# Nanobody substitutions against the cytochrome c oxidase copper chaperone

Target, the cytochrome c oxidase copper chaperone from Euphyllophyta (possibly one domain of it): MSTSQGTSSVTQAASTQESKPKKKICCACPDTKRLRDECIVEHGPEHCGKWIEAHLRCLRSEGFNV

Starting nanobody (VHH): QVQLVESGGGLVQAGGSLRLSCAASGSISMFRPDGWYRQAPGKQREVVATSGFDGSTDYADSVKGRFTISRDNDKNTVDLQMNNLKPEDTADYYCRALDIKPFEDDEYYWGQGTQVTVSS

Here is the predicted structure of the unmutated complex.
Amino acid sequence: MSTSQGTSSVTQAASTQESKPKKKICCACPDTKRLRDECIVEHGPEHCGKWIEAHLRCLRSEGFNV
Amino acid sequence: QVQLVESGGGLVQAGGSLRLSCAASGSISMFRPDGWYRQAPGKQREVVATSGFDGSTDYADSVKGRFTISRDNDKNTVDLQMNNLKPEDTADYYCRALDIKPFEDDEYYWGQGTQVTVSS
């Protein structure tokens, strides 16, 4: 848990109303997160834009205001 | 430790223009400003414009055609050009940056906010 001090994962800004995500953001969209993370480790973030955006889109579909 | 510095807000008459700028401190290639958000009093924060890592741009419907997001890779900045401002654009504007942490929890960073007030 490298972001343990004061990480804002639970205080995501700009939540859109009472609509509650069914999962915590750390645990949502595991497939896109894995694909993004594997790409970043192998190629660096500058080469993984499509996976970065795919994960963000998945999180948005889960109700996170990202 | 990344810090976001926003500038460019202020008071402007309806129909006027402002340009917001957000700079991230440090040379962090995977950590850069990726969007502008705003929050009006009594409302939830909403996305205004994003500049995706894949080169895409996206805008809220209420600002399309009036606002333009642009990025300067050399300065690690993201700017928001706001034209034809309306009183409904009055809000605190926040720059957001995403700190992607492979196989860990991502972190989201927000700037301090810059106030934009559009008088009618």

The site lay mostly on the target's helices. It combined hydrophobic residues (I25, I40, I52, L56) with charged ones (K33, R36, D37, E53), and took in the loop residues P45 and E46 and the C-terminal V66. The starting nanobody reached it mainly through CDR3, with further contacts from CDR1, CDR2 and the framework.

Nothing was measured in the lab: every structure and outcome here was computed. Numbering runs sequentially along each chain and follows no antibody scheme. All substitutions were in the nanobody, and each trial was compared with the current lead, initially the starting design.

## Trial 1: F103→E and D105→L

With F103→E and D105→L in CDR3, the design came out behind in the prediction. F103 had rested against target D37, E38 and V41, with a backbone hydrogen bond to D37, while D105 had touched target C26. The variant could not be placed reliably, so its contacts were unknown. A glutamate beside two acidic residues may have been repelled, but the leucine could also have been responsible. The starting design remained the lead.

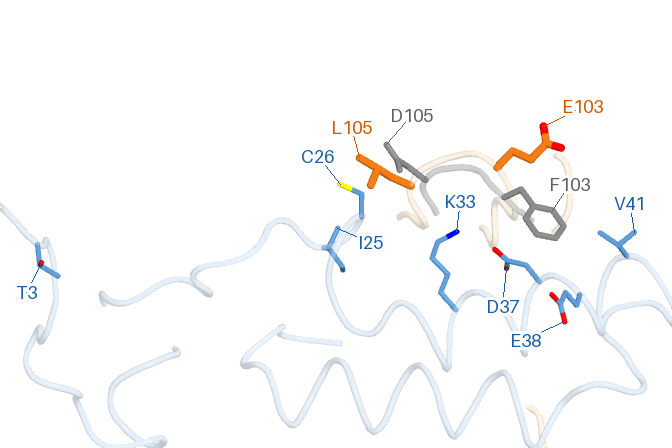
F103→E and D105→L with target C26, D37, E38 and V41, showing old side chains in gray, new ones in orange and target residues in blue. Each close-up shows one of several predicted models, with close polar atoms joined by dashes; the text goes by what most predictions agree on, which may be fewer bonds.

## Trial 2: E104→G and Y108→V

Computed binding stayed about level after E104→G and Y108→V, both in CDR3. Glycine kept the backbone hydrogen bond from position 104 to target K33, a bond that needs no side chain. Y108 had lain against target I25 and V66, whereas the smaller valine only grazed N65 and V66. As the nanobody shifted, its R96 gained a hydrogen bond to the backbone of target V66, its R45 lost one to target N65, and its P102 left target V41. These changes may have cancelled out, and neither substitution was kept.

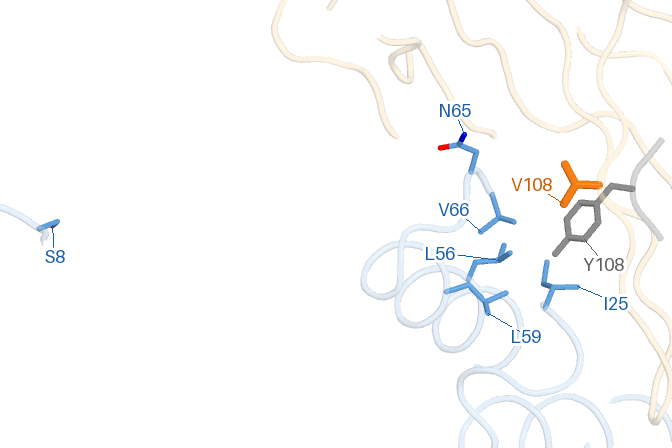
Y108→V with target I25, N65 and V66.

## Trial 3: M30→F, F103→G and D106→P

The combination of M30→F in CDR1 with F103→G and D106→P in CDR3 was predicted to bind more tightly. M30 had touched target P45, and phenylalanine reached I40 as well. G103 gave up the ring's contacts but retained the backbone hydrogen bond to target D37. Position 106 exchanged a salt bridge with target R36 for nonpolar contact with L56 and L59.

The binding geometry changed too, bringing nanobody F53 against target G49 and L56 and breaking the backbone bonds from nanobody R45 and E104 to target N65 and K33, respectively. Better coverage of hydrophobic surface was a plausible source of the gain, though no single substitution could be credited. All three entered the current lead.

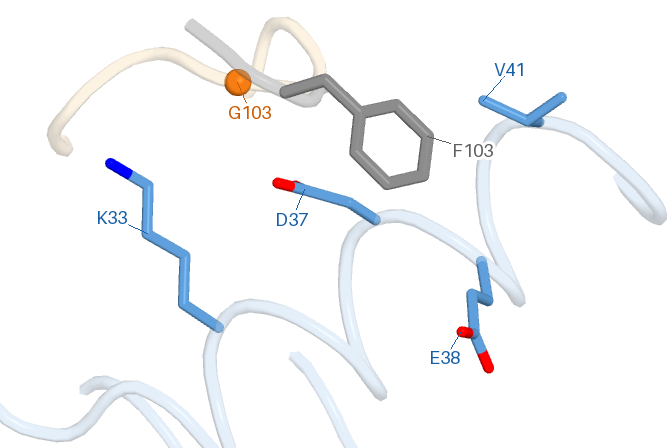
F103→G with target K33, D37, E38 and V41.

## Trial 4: Y108→V

On its own, Y108→V in CDR3 raised computed binding. In the current lead, the tyrosine had both touched target V66 and hydrogen-bonded to its backbone. Valine kept only the nonpolar contact. Elsewhere, nanobody F30 moved from target I40 to I52, S56 gained a hydrogen bond to target R57, and R96 drew near target R60. Nanobody R32 and I100 lost touch with target P45 and I40, respectively.

A compact side chain may have let the whole interface settle differently. The same substitution had brought no net gain in trial 2, but there it had a partner and a different background. V108 was carried forward.

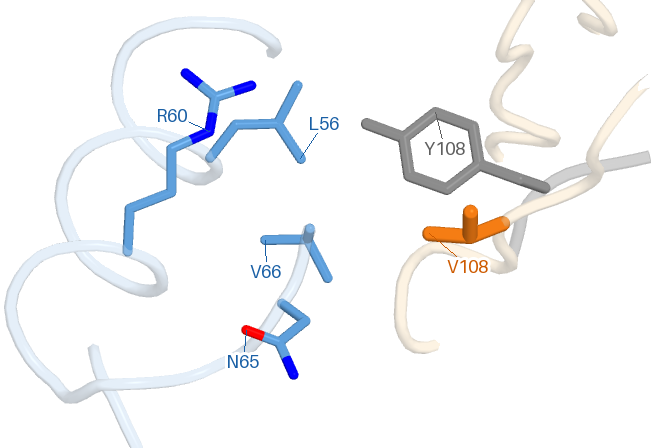
Y108→V with target L56, R60, N65 and V66.

## Trial 5: G103→F, P106→D and V108→P

Computed binding fell sharply when G103→F, P106→D and V108→P were made together in CDR3, and no dependable arrangement of the complex emerged. In the lead, G103 bonded to target D37 through its backbone, P106 sat against target L56 and L59, and V108 against target V66. Restoring aspartate at 106 put a charge where a nonpolar ring had been, and removing one proline while adding another could have reshaped the loop. These possibilities could not be separated, and the lead was unchanged.

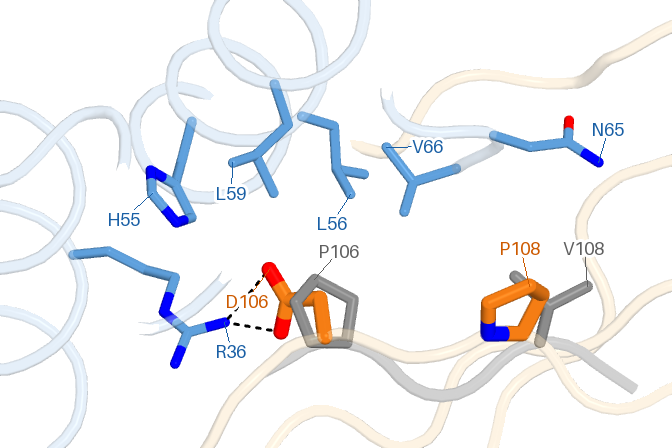
P106→D and V108→P with target R36, L56, L59 and V66.

## Trial 6: S29→Y and E104→G

S29→Y in CDR1 and E104→G in CDR3 put the design ahead in the prediction. Serine had made no lasting contact, while the tyrosine ring lay against target I40 and P45. Position 104 hydrogen-bonded to target R36 through its backbone both before and after, so the glutamate side chain appeared dispensable. Either the added aromatic contact or the extra backbone freedom of glycine might have helped. Both became part of the current lead.

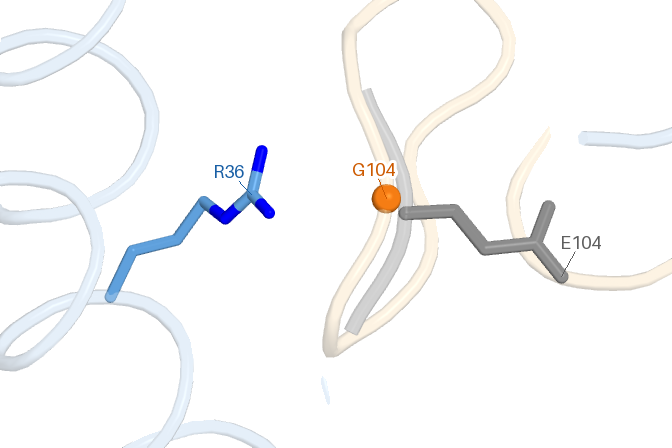
E104→G with target R36, the old nanobody superimposed on the new pose.

## Trial 7: R96→V

The single substitution R96→V, at the base of CDR3, was predicted to bind far more weakly. R96 had hydrogen-bonded to the backbone of target V66 while sitting close to the like-charged target R60. Valine removed that possible repulsion, but it was too short and nonpolar to replace the bond, and the variant had no trustworthy placement on the target. This suggested that the arginine's hold on the end of the target chain outweighed any charge penalty. R96 stayed.

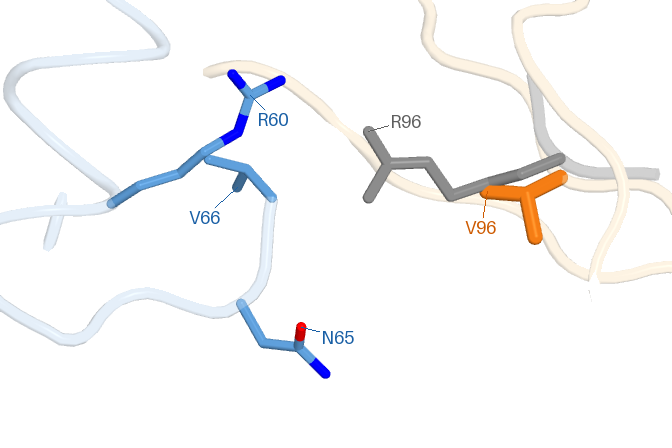
R96→V with target R60, N65 and V66.

## Trial 8: I28→P and F31→L

Computed binding went up with I28→P and F31→L in CDR1. Neither position made a persistent contact with the target before or after. The nanobody repositioned, and its Y29 even lost the contacts with target I40 and P45, so the contacts did not explain the gain. An indirect effect on the shape of CDR1 was possible, since proline restricts the backbone. The pair was adopted into the current lead.

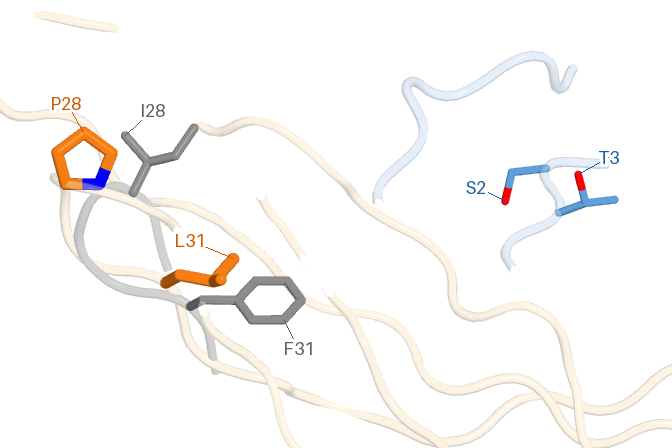
I28→P and F31→L with target S2 and T3.

## Trial 9: L98→E and G103→S

A design carrying L98→E and G103→S in CDR3 came out far behind in the prediction. L98 had spanned target L56 and V66, but glutamate kept only L56 and brought a charge to a hydrophobic patch. S103 lost the backbone hydrogen bond to target D37 and merely brushed K33, R36 and D37. Either loss could have been costly, and both substitutions were dropped.

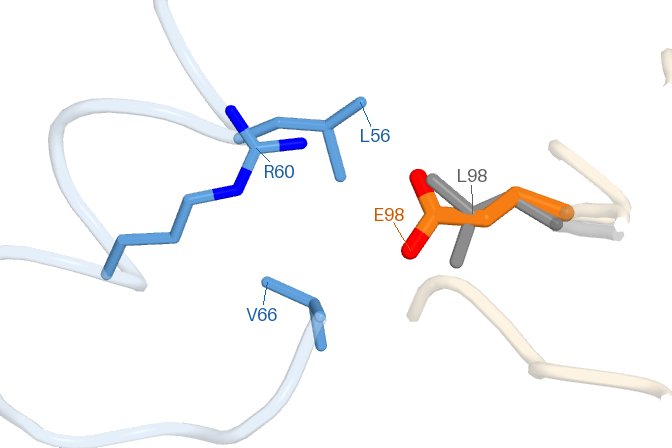
L98→E with target L56, R60 and V66.

## Trial 10: G103→F

G103→F alone left computed binding essentially unchanged. The restored CDR3 phenylalanine kept the backbone hydrogen bond to target D37 and added contact with D37 and V41, to no evident benefit. Position 103 thus had room for a large ring, and its backbone bond seemed to matter more than its bulk. In hindsight, the drop in trial 5 more likely came from positions 106 and 108, although the background had since changed. The lead kept G103.

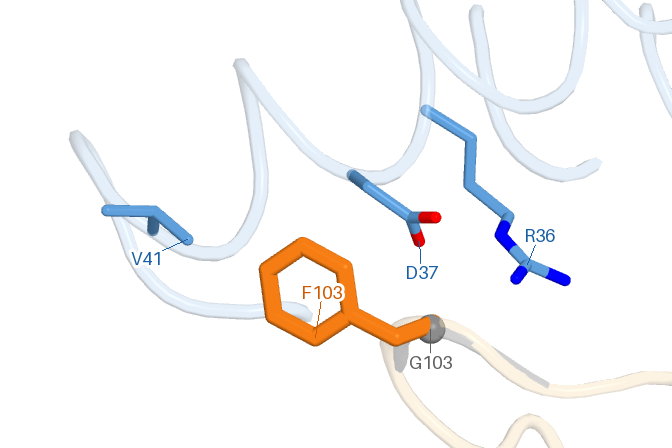
G103→F with target R36, D37 and V41.

## Trial 11: R96→I

With R96→I at the base of CDR3, computed binding went down steeply. Isoleucine no longer presented a positive charge to target R60, but it lost the hydrogen bond to the backbone of target V66 and made no stable contact in its place. As with valine, a branched hydrophobic residue apparently could not stand in for a long hydrogen-bond donor. The arginine was retained.

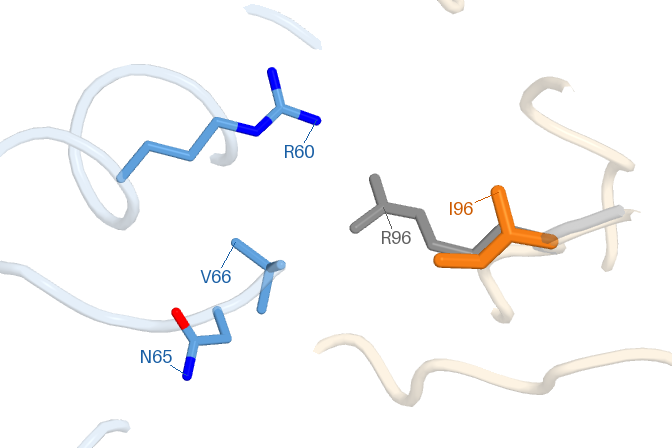
R96→I with target R60, N65 and V66.

## Trial 12: G52→D

The prediction for G52→D in CDR2 was about even with the current lead. Glycine had scarcely reached target E53, whereas aspartate pressed against it, placing two negative charges together. Meanwhile nanobody D54 lost its own like-charge approach to E53 and touched target K50, and nanobody S56 lost its hydrogen bond to target R57. One unfavorable pairing seemed to have been traded for another, and the substitution was not kept.

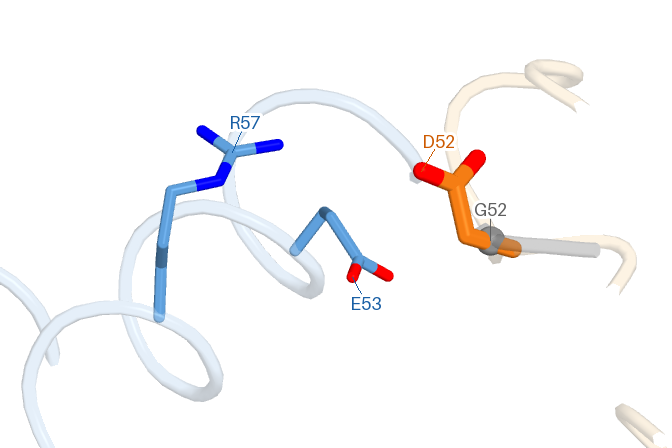
G52→D with target E53 and R57.

## Trial 13: F30→M and I100→M

Introducing F30→M in CDR1 and I100→M in CDR3 gave a design predicted to bind much more weakly. F30 had covered target P45, E46 and I52, and methionine lost E46. I100 had touched target R36 and I52, and methionine kept only I52. The nanobody also moved, separating its K101 backbone from target R36 and its P102 from target I40. Flexible methionines may have braced this region less well than a ring and a branched side chain, though their separate effects were unknown. The lead stood.

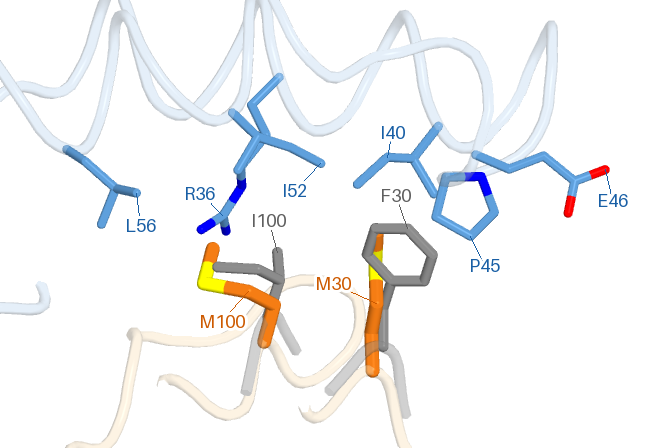
F30→M and I100→M with target R36, I40, P45, E46 and I52.

## Trial 14: L98→M, G104→E and V108→P

The CDR3 substitutions L98→M, G104→E and V108→P together lowered computed binding. M98 held on to target V66 but lost the leucine's contact with L56. P108 lost the valine's contact with target V66, and nanobody P106 also left V66 as the complex rearranged. E104 preserved the backbone hydrogen bond to target R36. The contacts therefore pointed to a loosened hydrophobic cluster around target L56 and V66, without singling out one substitution. None was carried forward.

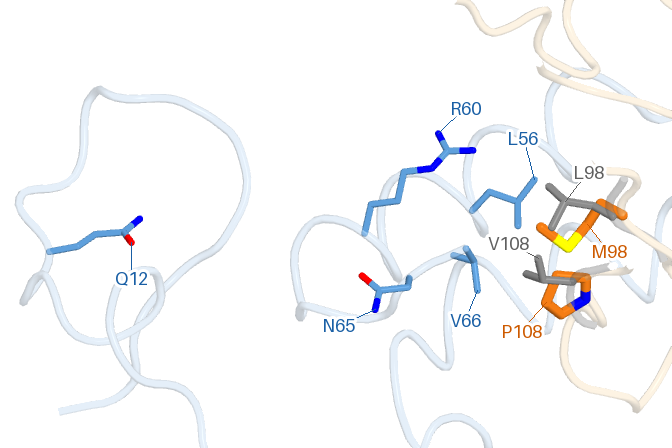
L98→M and V108→P with target L56, R60, N65 and V66.

## Trial 15: F53→Y and D105→G

F53→Y in CDR2, paired with D105→G in CDR3, came out behind in the prediction. Tyrosine reproduced the phenylalanine's contacts with target G49, I52 and L56 and its backbone bond to target E53. Glycine, however, lost the aspartate's salt bridge with target K33 and most of its contact with I25 and C26.

In the shifted complex, nanobody G103 and P106 picked up target K33 and I25, respectively. Nanobody R96 still touched target V66 but lost its hydrogen bond, V108 left V66, and S56 lost its bond to target R57. Removing D105 was the more visible local change, but the tyrosine could not be ruled out. The lead was unchanged.

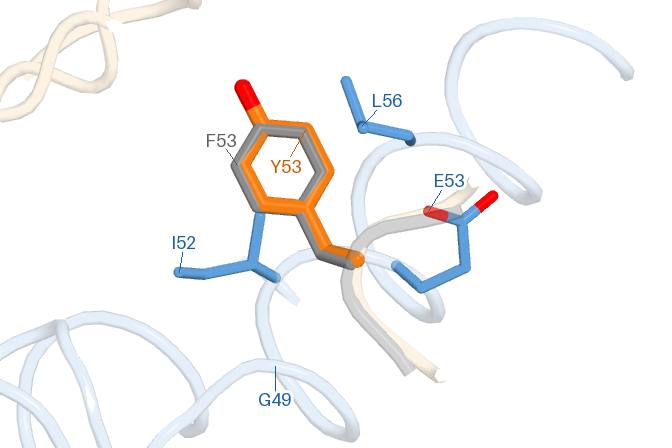
F53→Y with target G49, I52, E53 and L56.

## Trial 16: G52→E and F53→Y

The nanobody was predicted to bind more weakly with G52→E and F53→Y in CDR2. Where glycine had hardly met the target, glutamate lay against the like-charged target E53. Y53 again kept the phenylalanine's contacts, while nanobody V108 lost target V66. Repulsion alone was an incomplete explanation, because aspartate at 52 had been tolerated. Glutamate's extra length might have mattered, as might the tyrosine hydroxyl beside a largely nonpolar surface. Neither substitution was retained.

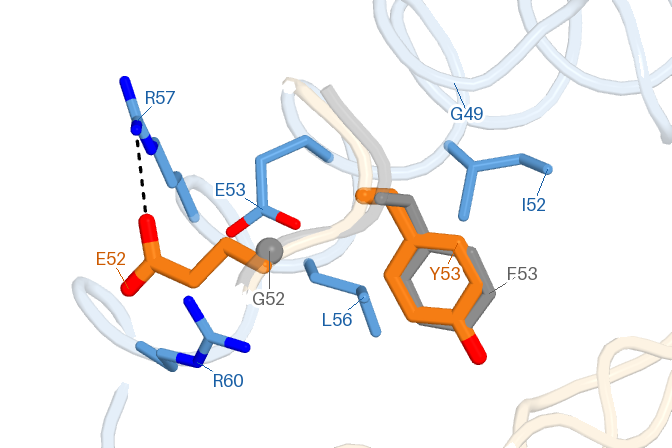
G52→E and F53→Y with target G49, I52, E53 and L56.

## Trial 17: F30→K and Y109→I

Computed binding dropped a long way after F30→K in CDR1 and Y109→I in CDR3. Lysine gave up the ring's contacts with target P45 and I52 and only skimmed E46, forming no salt bridge despite the opposite charge. Position 109 had no consistent target contact with either residue. The nanobody shifted, and its I100, K101 and P106 lost target I52, R36 and V66, respectively. Loss of the ring was the likelier cause, though position 109 could have acted indirectly. The lead stayed as it was.

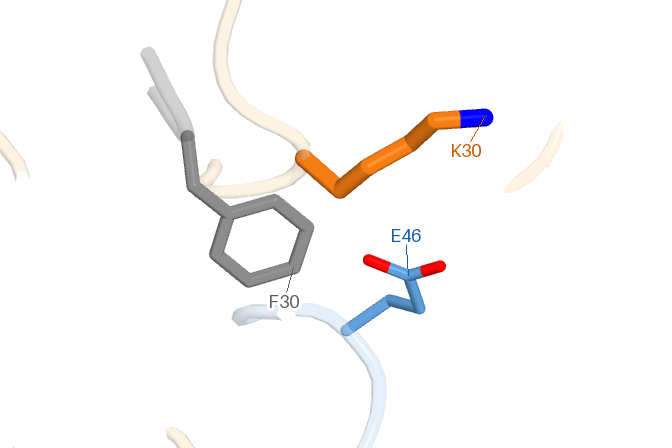
F30→K with target E46, the old nanobody superimposed on the new pose.

## Final design

The best design overall was the lead established in trial 8: QVQLVESGGGLVQAGGSLRLSCAASGSPYFLRPDGWYRQAPGKQREVVATSGFDGSTDYADSVKGRFTISRDNDKNTVDLQMNNLKPEDTADYYCRALDIKPGGDPEVYWGQGTQVTVSS

It carried I28→P, S29→Y, M30→F, F31→L, F103→G, E104→G, D106→P and Y108→V. It came out far ahead of the starting nanobody in the prediction, and its interface was modelled with confidence.

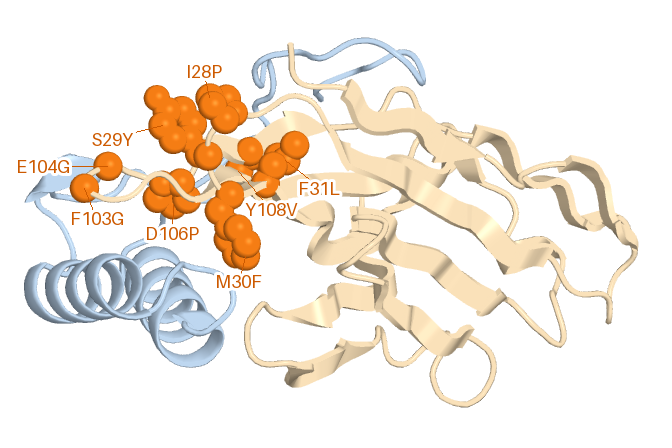
The whole final complex, with the target in pale blue, the nanobody in pale orange and side chains that differ from the start as orange spheres.

## What this target wants from a binder

The predictions favored nonpolar coverage of two adjoining patches. Around target P45, I52 and I40, the nanobody used aromatic rings at 30 and 53, a branched I100 and P102. Around target L56, L59 and V66, it used L98, P106 and a compact V108. Of these choices, only valine at 108 was shown to help on its own.

The best-supported polar feature was nanobody R96, hydrogen-bonded to the backbone of target V66. The favored design also paired D105 with target K33, and D54 and S56 with target R57. Positions 101, 103 and 104 bonded to target R36 and D37 through their backbones, and glycine sufficed at the latter two.

The predictions argued most clearly against valine or isoleucine at nanobody position 96. More tentatively, since these changes came in combinations, they disfavored charges at 30, 98 and 106, methionine at 30, 98 and 100, proline at 108, tyrosine at 53 and loss of D105. An added ring at 103 or an acid at 52 brought no predicted gain.